# Mutating a minibinder against a nickel superoxide dismutase maturation protease

The target is the nickel-type superoxide dismutase maturation protease from Actinomycetes.

Target sequence: MKLRTSGFSRAKVEGLSMIPTLAPDETVLIRWGSQVCIGQVVVALRPDRPESLIVKRLIRGTDQGWWLEGDNPGASDDSRTFGPVPSQCIVGRVVLRLSRKGIHRIA

Starting minibinder: EEKSKFSVRQVSPDETIYTIEEDNERLEITVKGGKVYVEKTDKDGKISSVSFDSYEEFINNQGKFFEQ

Predicted starting complex, target first:
């Protein structure tokens, strides 16, 4: 399936891996595109299962790609398990939380 | 390096406008009177819009690719 390469989408982010940054099943606004910076919460294709999308924080660069970690290490399957993520697997970033309490920038 | 601009403007106690703009694309989300209005301007300058009857509908109605 071809993903969007630009624009914005709302999406529900499932799971616990980004607590406390995102609540379980929180709705977010995604900005599609591969341009990302260290510290951002990014959307990526999981390299060992490229049909699966993940949402993790971009921690650092490596010569093999980006090192991604969930903000909740006890519930996150991320680069600590599957290694760095190639830059072509980065498809977007989370820019806003669309929570019941209102709309907030992602921390 | 300045990649995106995010702003919040509270026009009144009942109207708040959230704007995010990056790479000549713009999204404006207006929360007013319990309703939500979304205006998108794409890279070509084409404008599209959608509205939601409530904030709850806006945050829960994500008819998007994740719902495959």
């Amino acid at each position: 399936m071809k993903l969007r390469t630009s624009g914005f989408s709302r999406a529900k982010v499932e799971g616990l891996s980004m607590i406390p940054t995102l609540a379980p099943d929180e709705t977010v606004l995604i900005r599609w595109g591969s341009q990302v910076c260290i510290g951002q919460v990014v959307v990526a294709l999981r390299p060992d299962r490229p049909e699966s999308l993940i949402v993790k924080r971009l921690i650092r660069g490596t010569d093999q790609g980006w090192w991604l970690e969930g903000d909740n290490p006890g519930a996150s399957d991320d680069s600590r398990t599957f290694g760095p993520v190639p830059s072509q697997c980065i498809v977007g970033r989370v820019v806003l939380r669309l929570s019941r309490k209102g709309i907030h920038r992602i921390a | 390096e300045e990649k995106s601009k995010f702003s919040v403007r509270q026009v009144s106690p009942d109207e708040t406008i959230y704007t995010i703009e990056e790479d000549n694309e713009r999204l404006e989300i207006t929360v007013k009177g319990g309703k939500v209005y979304v205006e998108k301007t794409d890279k070509d300058g084409k404008i599209s819009s959608v509205s939601f009857d409530s904030y709850e509908e806006f945050i829960n109605n994500q008819g998007k690719f994740f719902e495959q």

All structures and binding effects here are computed, not measured.

## 1. E22->K/E25->R

Binder E22, on strand 2, forms a salt bridge with target R93. Binder E25, on strand 3, pairs with target R31 and hydrogen-bonds to the G7 backbone. Reversing both charges seems to hurt predicted binding badly. No reliable complex emerges, probably because positive side chains now face two arginines. The starting sequence remains the working design.

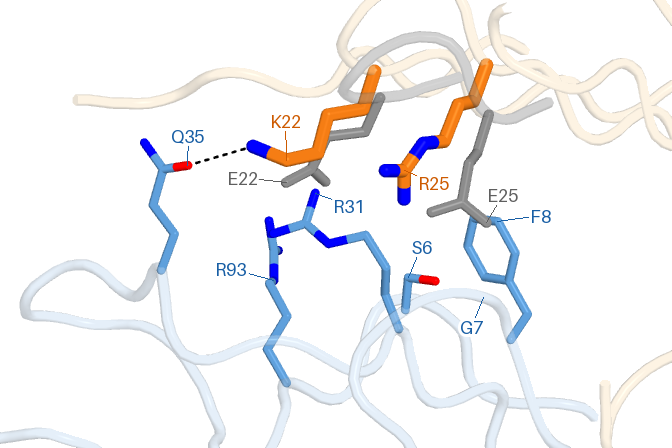
E22->K/E25->R near target G7, R31 and R93, with old side chains gray, new ones orange and target residues blue. In every panel, a dashed line is a polar contact in that particular model; the text follows the consensus of the predictions, so the two can differ.

## 2. E22->D/F65->M

Binder E22 pairs with target R93, while F65, in the C-terminal tail, grazes target L53. The mutations improve predicted affinity. D22 bridges both target R31 and R93 as binder D23 gives up R31, and M65 only brushes target S9 and R10. The shorter acid may fit better between the arginines, though either mutation could be responsible. Both enter the working design.

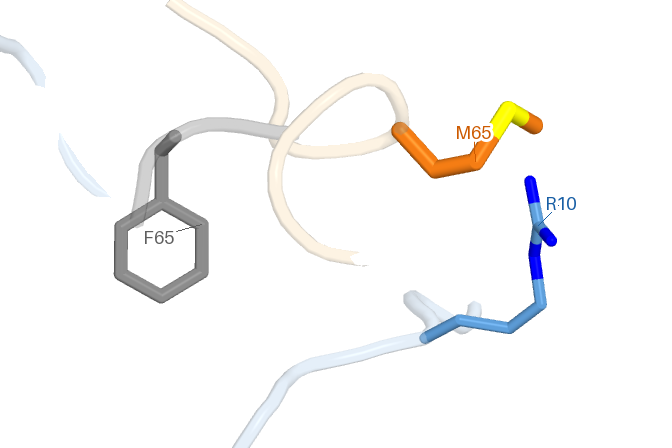
F65->M near target R10, with the old binder laid onto the new pose.

## 3. Q62->W

Binder Q62, just past the helix, rests against target A11 and K12. Tryptophan gives a large loss of predicted affinity. It keeps both contacts and adds target R10, so the contacts do not explain the drop. Q62 stays.

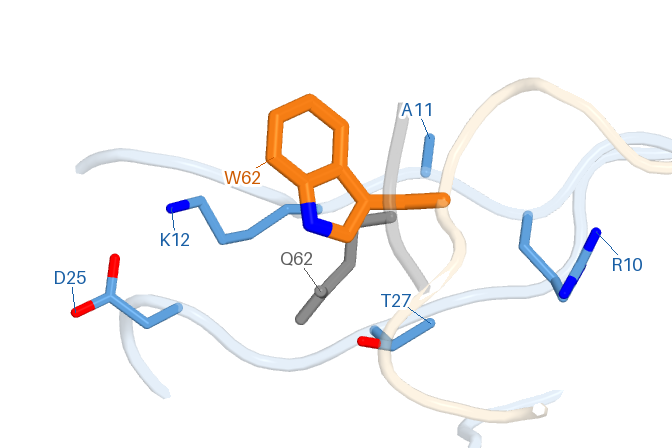
Q62->W beside target R10, A11 and K12.

## 4. K3->R/Y18->L/E67->D

Binder K3, near the N-terminus, touches target Q35 and C37; Y18, on strand 2, lies against target I103; and E67, in the tail, pairs with target R4. This mutant is expected to bind far less avidly than the working design. R3 and L18 keep C37 and I103 respectively, but D67 scarcely reaches R4. The binder shifts, losing the links from its E25 to target G7 and its E56 to target R100. The cost may lie in that shift, and none of the three is kept.

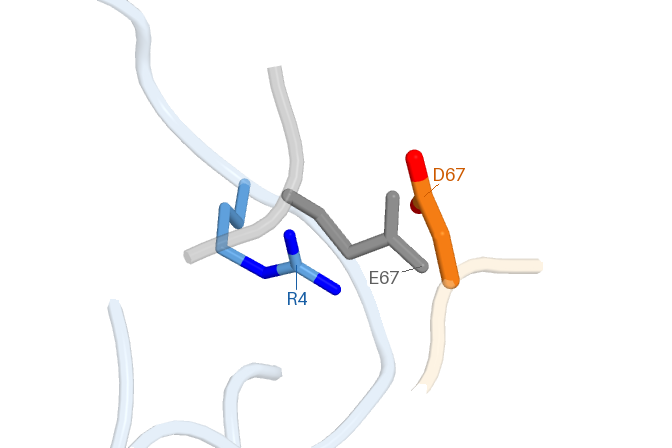
E67->D near target R4, with the old binder superposed on the new pose.

## 5. K40->F/F58->Y/E67->K

Binder K40, on strand 4, touches target F8 and sits near the like charge of R4. Binder F58, in the helix, contacts target R10 and L98, and E67 pairs with target R4. With these mutations, modelled binding appears enhanced. F40 settles against target G7 and F8, Y58 keeps the old contacts, and K67 leaves R4 to graze the area around L53. Trading a repelled lysine for aromatic packing is a plausible cause, though not an isolated one. All three carry forward.

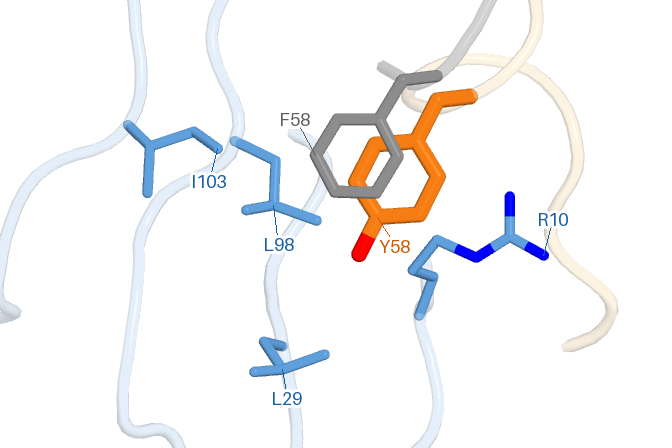
F58->Y among target R10, L29, L98 and I103.

## 6. L27->R/E57->M

Binder L27, on strand 3, nestles against target F8 and L29, whereas E57, in the helix, only brushes target R10. With both mutations, the binder's hold is predicted to loosen sharply. The model finds no convincing pose. Pushing arginine into a hydrophobic contact is the likelier culprit, and the pair is dropped.

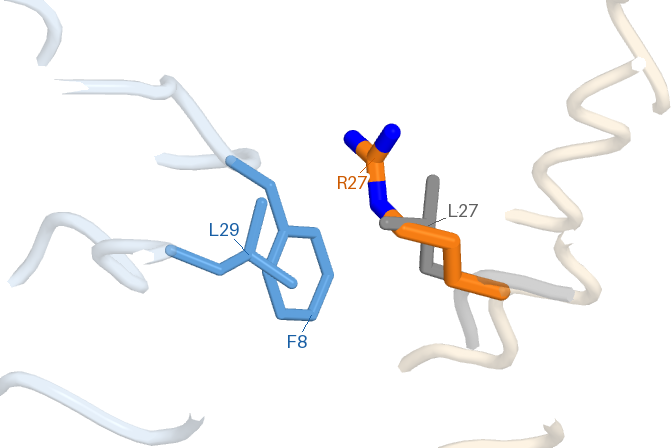
L27->R beside target F8 and L29.

## 7. F6->L

Binder F6, on strand 1, spans target L96, I103 and R105. Leucine seems to hurt predicted binding. It retains L96 and R105 but misses I103, suggesting that this surface needs the ring's breadth as well as its hydrophobicity. F6 stays.

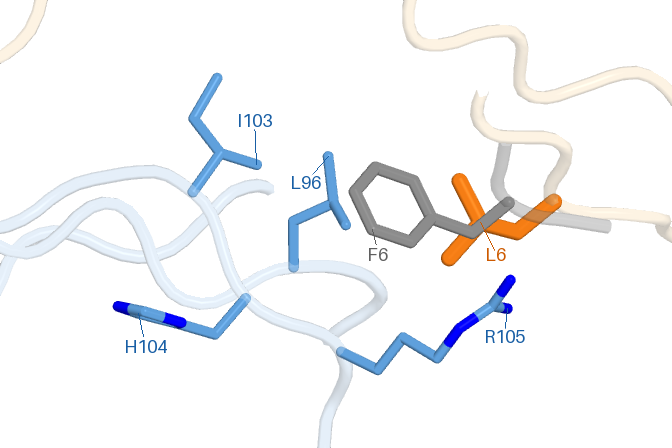
F6->L against target L96, I103, H104 and R105.

## 8. K5->W/I20->Y/Y58->D

Binder K5, on strand 1, has no persistent partner. I20, on strand 2, sits against target F8, V95 and L96, and Y58 against target R10 and L98. Together the mutations greatly weaken predicted affinity, leaving no dependable pose. Tyrosine may crowd the snug site at 20, and aspartate removes a ring from the helix face, but the effects cannot be separated. The working design stands.

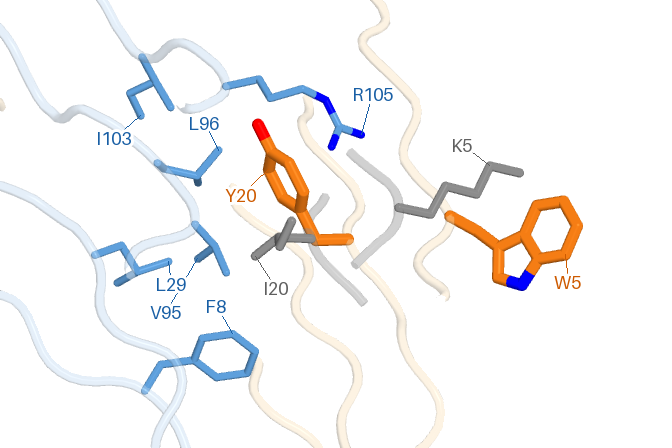
I20->Y and K5->W near target F8, V95, L96 and R105, with the mutant laid onto the earlier pose.

## 9. Y58->F/F66->W

Binder Y58 contacts target R10 and L98. F66, in the tail, fills a hydrophobic pocket of target A11, I30, V43, L53 and V55, while its backbone hydrogen-bonds to K12 and E14. The mutant shows a steep loss of predicted affinity. F58 keeps the same partners, but W66 merely grazes L53 and loses those backbone bonds. Tryptophan is probably too bulky for the pocket, especially as earlier designs accommodated F58. Neither mutation is kept.

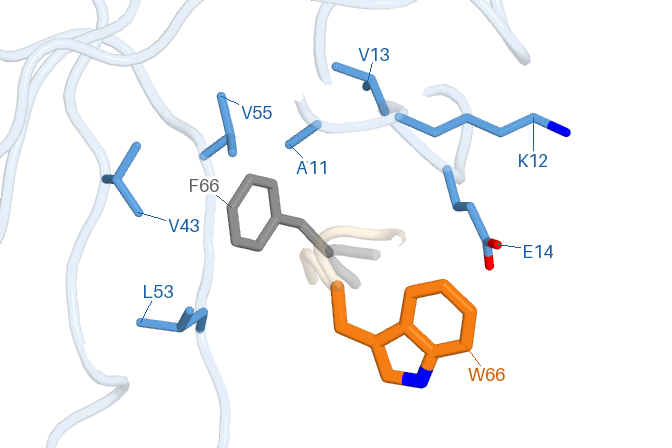
F66->W by target A11, V43, L53 and V55.

## 10. E2->S/E25->S

Binder E2, near the N-terminus, lightly touches target Q35, C37 and Q40. E25 holds target R31 and the G7 backbone. The double serine mutant should, by prediction, bind much less avidly. S2 remains peripheral, while S25 loses both the salt bridge and the hydrogen bond, which probably accounts for the drop. Both glutamates stay.

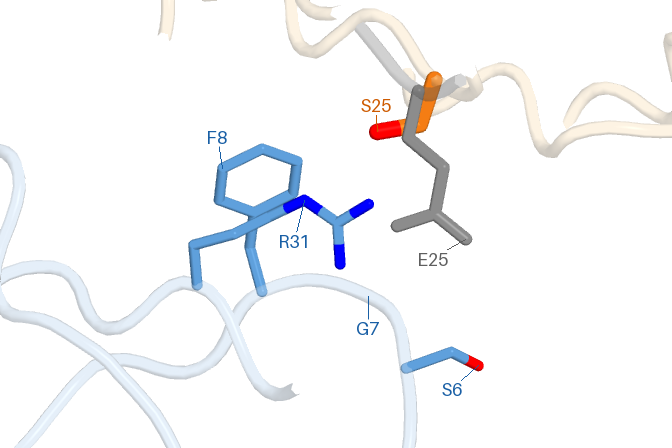
E25->S near target G7, F8 and R31.

## 11. D22->Y/K67->I

Binder D22 bridges target R31 and R93, and K67 skims target E14, L53 and I54. With both mutated, predicted binding appears essentially unaffected. The pose shifts: Y22 leans on target R31, binder E2 picks up a salt bridge to that arginine, and I67 enters the pocket that held F66, with backbone bonds to target K12 and E14. These gains may offset the lost aspartate. The working design is unchanged.

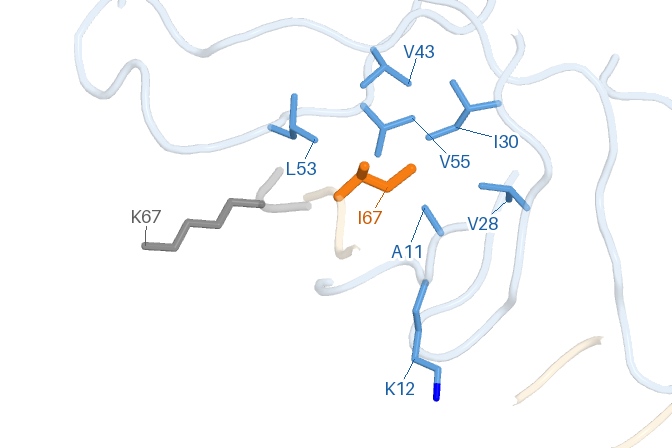
K67->I among target A11, I30, V43, L53 and V55, with the old binder superposed on the new pose.

## 12. F6->T/Y18->F/E25->S

Binder F6 covers target L96, I103 and R105, Y18 touches target I103, and E25 holds target R31 and G7. With all three replaced, the modelled grip loosens drastically, and no credible complex forms. Losing the ring at 6 and the acid at 25 probably matters more than losing the hydroxyl at 18. The mutant is discarded.

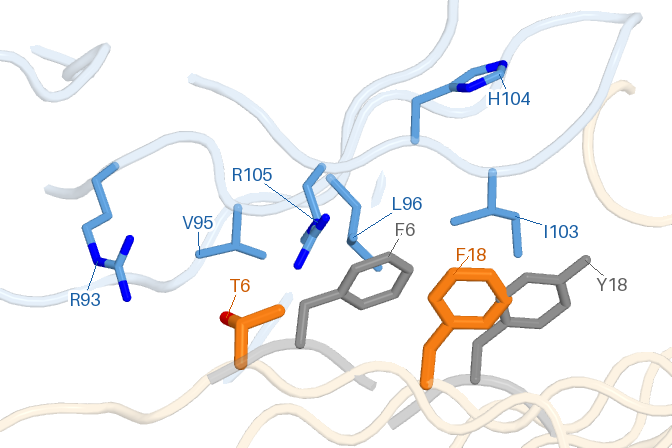
F6->T and Y18->F near target L96, I103 and R105.

## 13. Y55->S

Binder Y55, in the helix, lies along target S99, R100, G102 and I103, hydrogen-bonding to the backbone of S99 and G102. Serine seems to hurt predicted binding severely. This one mutation leaves the binder without a reliable pose, presumably because serine keeps a hydroxyl but has neither the reach nor the packing surface. Y55 stays.

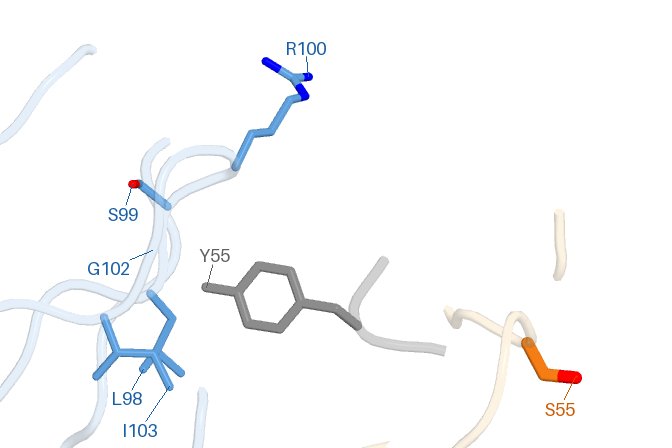
Y55->S beside target S99, R100, G102 and I103, with the mutant laid onto the earlier pose.

## 14. E25->Q/Y55->S

Binder E25 pairs with target R31, and Y55 lines the target loop around S99. The mutations sharply weaken predicted affinity, again with no settled pose. Since Y55->S does that alone, we learn little about glutamine at 25. Neither is adopted.

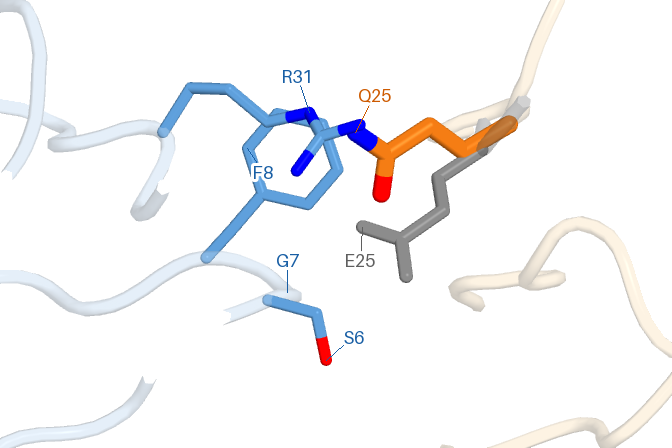
E25->Q near target G7, F8 and R31, with the mutant superposed on the earlier pose.

## 15. D22->N

Binder D22 forms salt bridges with target R31 and R93. Asparagine brings a large loss of predicted affinity. N22 finds no lasting partner, and binder S4, F6 and I20 each lose a contact. The amide is nearly the same size, which points to the missing charge. Tyrosine was tolerated here, but alongside K67->I and with compensating contacts. D22 stays.

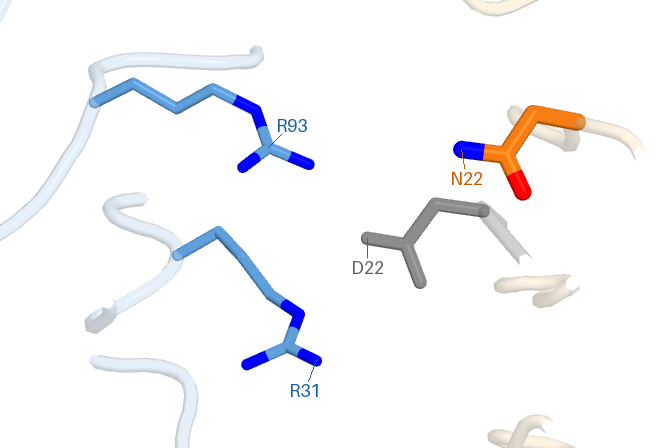
D22->N near target R31 and R93.

## 16. Q68->L

Binder Q68, the C-terminal residue, lies against target E14, G15 and S17, hydrogen-bonding to E14 and S17. The leucine mutant is expected to bind more avidly than the working design. L68 takes over the pocket of target A11, I30, V43, L53 and V55 and makes a backbone bond to K12. Binder F66 moves to target L3, S9 and W32, still touching A11 and L53. The tail now buries two hydrophobic side chains, the likely source of the gain. L68 joins the working design.

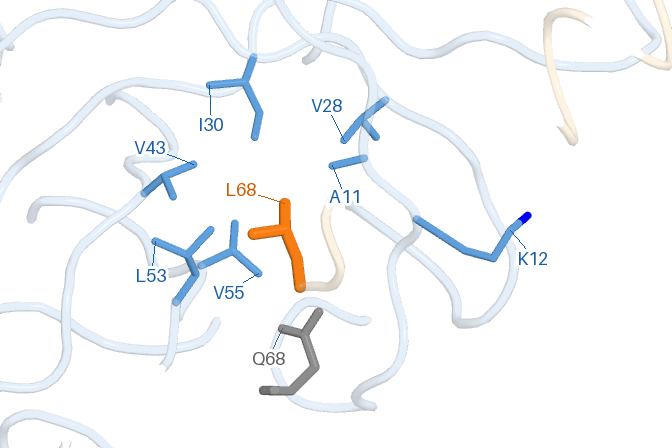
Q68->L among target A11, I30, V43, L53 and V55, with the old binder laid onto the new pose.

## 17. Q10->K/F66->N/K67->D

Binder Q10, on strand 1, makes no regular contact. F66 occupies its new site by target L3 and W32, with backbone bonds to R10 and K12, and K67 touches target E14. With these mutations, predicted binding appears diminished. The pose shifts, binder K10 stays free, and N66 retains only the backbone bond to target R10. D67 gains a salt bridge to target R4 and a hydrogen bond to S9, apparently too little to replace the ring's packing. The mutant is set aside.

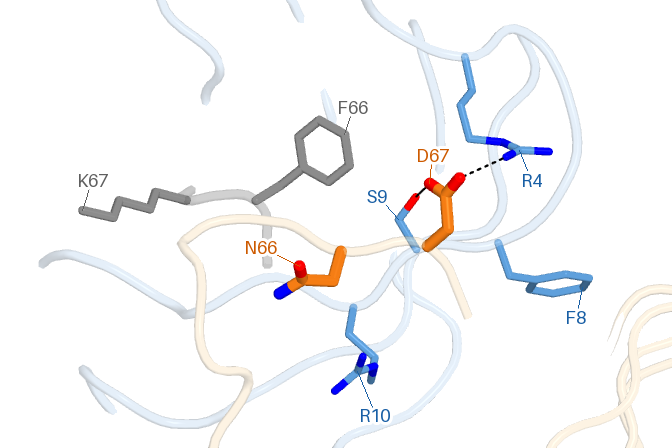
F66->N and K67->D near target R4, S9 and R10, with the old binder superposed on the new pose.

## 18. F6->L/D23->E

Binder F6 now covers target L96, I103, H104 and R105, while D23, in the turn after strand 2, grazes target R31. With both mutations, the binder's hold is predicted to loosen. L6 reaches only L96 and R105, E23 has no stable partner, and binder S4 trades target R105 for R93. The result echoes F6->L alone, so the smaller side chain is probably responsible. Neither carries forward.

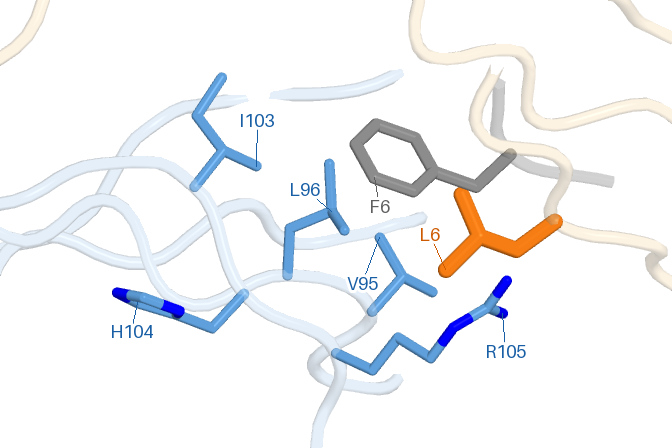
F6->L beside target L96, I103, H104 and R105.

## 19. Y55->H

Binder Y55 rests on target S99, R100 and I103 and hydrogen-bonds to the S99 backbone. Histidine seems to hurt predicted binding greatly. It preserves the hydrogen bond but packs only against target G102. Together with the serine result, this suggests that the large ring matters and a hydrogen bond alone is insufficient. Y55 stays.

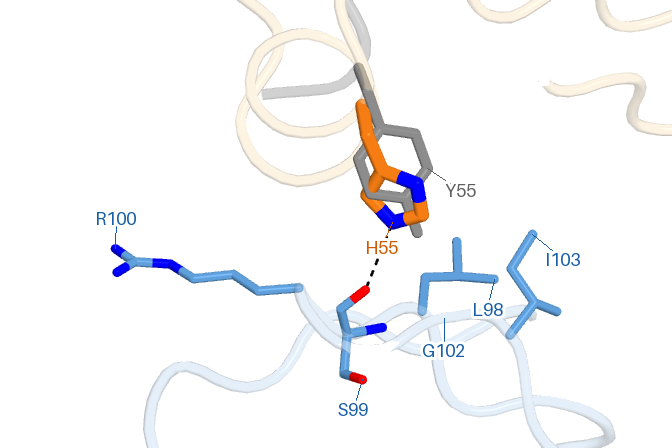
Y55->H along target S99, R100, G102 and I103.

## What this target wants from a binder

The best design is mutant 16, carrying E22->D/K40->F/F58->Y/F65->M/E67->K/Q68->L. It is predicted to bind far better than the starting design, with a confidently modelled interface.

Final sequence: EEKSKFSVRQVSPDETIYTIEDDNERLEITVKGGKVYVEFTDKDGKISSVSFDSYEEYINNQGKMFKL

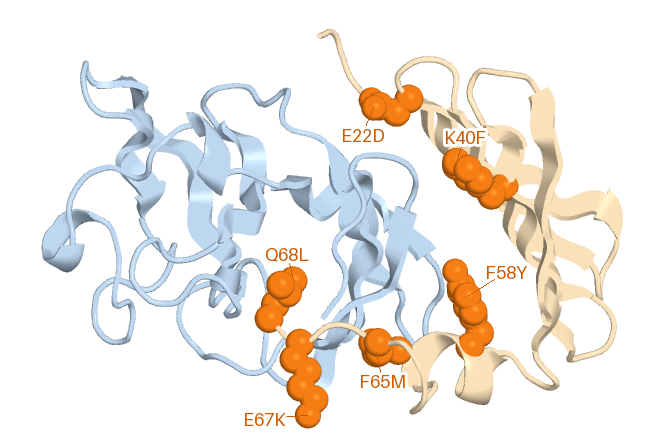
The final complex, with the target pale blue, the binder pale orange and side chains that differ from the start as orange spheres.

On the binder's sheet, the predictions favor acids at 22 and 25, facing target R31 and R93, and hydrophobic I20, L27 and F40 around target F8. Position 6 prefers phenylalanine, which is broad enough to span target L96 and I103.

On the helix, they favor tyrosine at 55 against target S99, R100 and I103, and an aromatic at 58 against target R10 and L98.

In the tail, they favor backbone pairing with target R10 and K12, and a medium-sized hydrophobic side chain in the pocket of target A11, I30, V43, L53 and V55. F66, I67 and L68 can each occupy it, and the best arrangement has L68 inside with F66 packed alongside.

The predictions argue against asparagine at 22, leucine at 6, smaller residues at 55 and tryptophan at 62. They also disfavor positive charges at 22, 25 or 27, loss of the acid at 25, and tryptophan or asparagine at 66, although those changes were seen only in combination with others.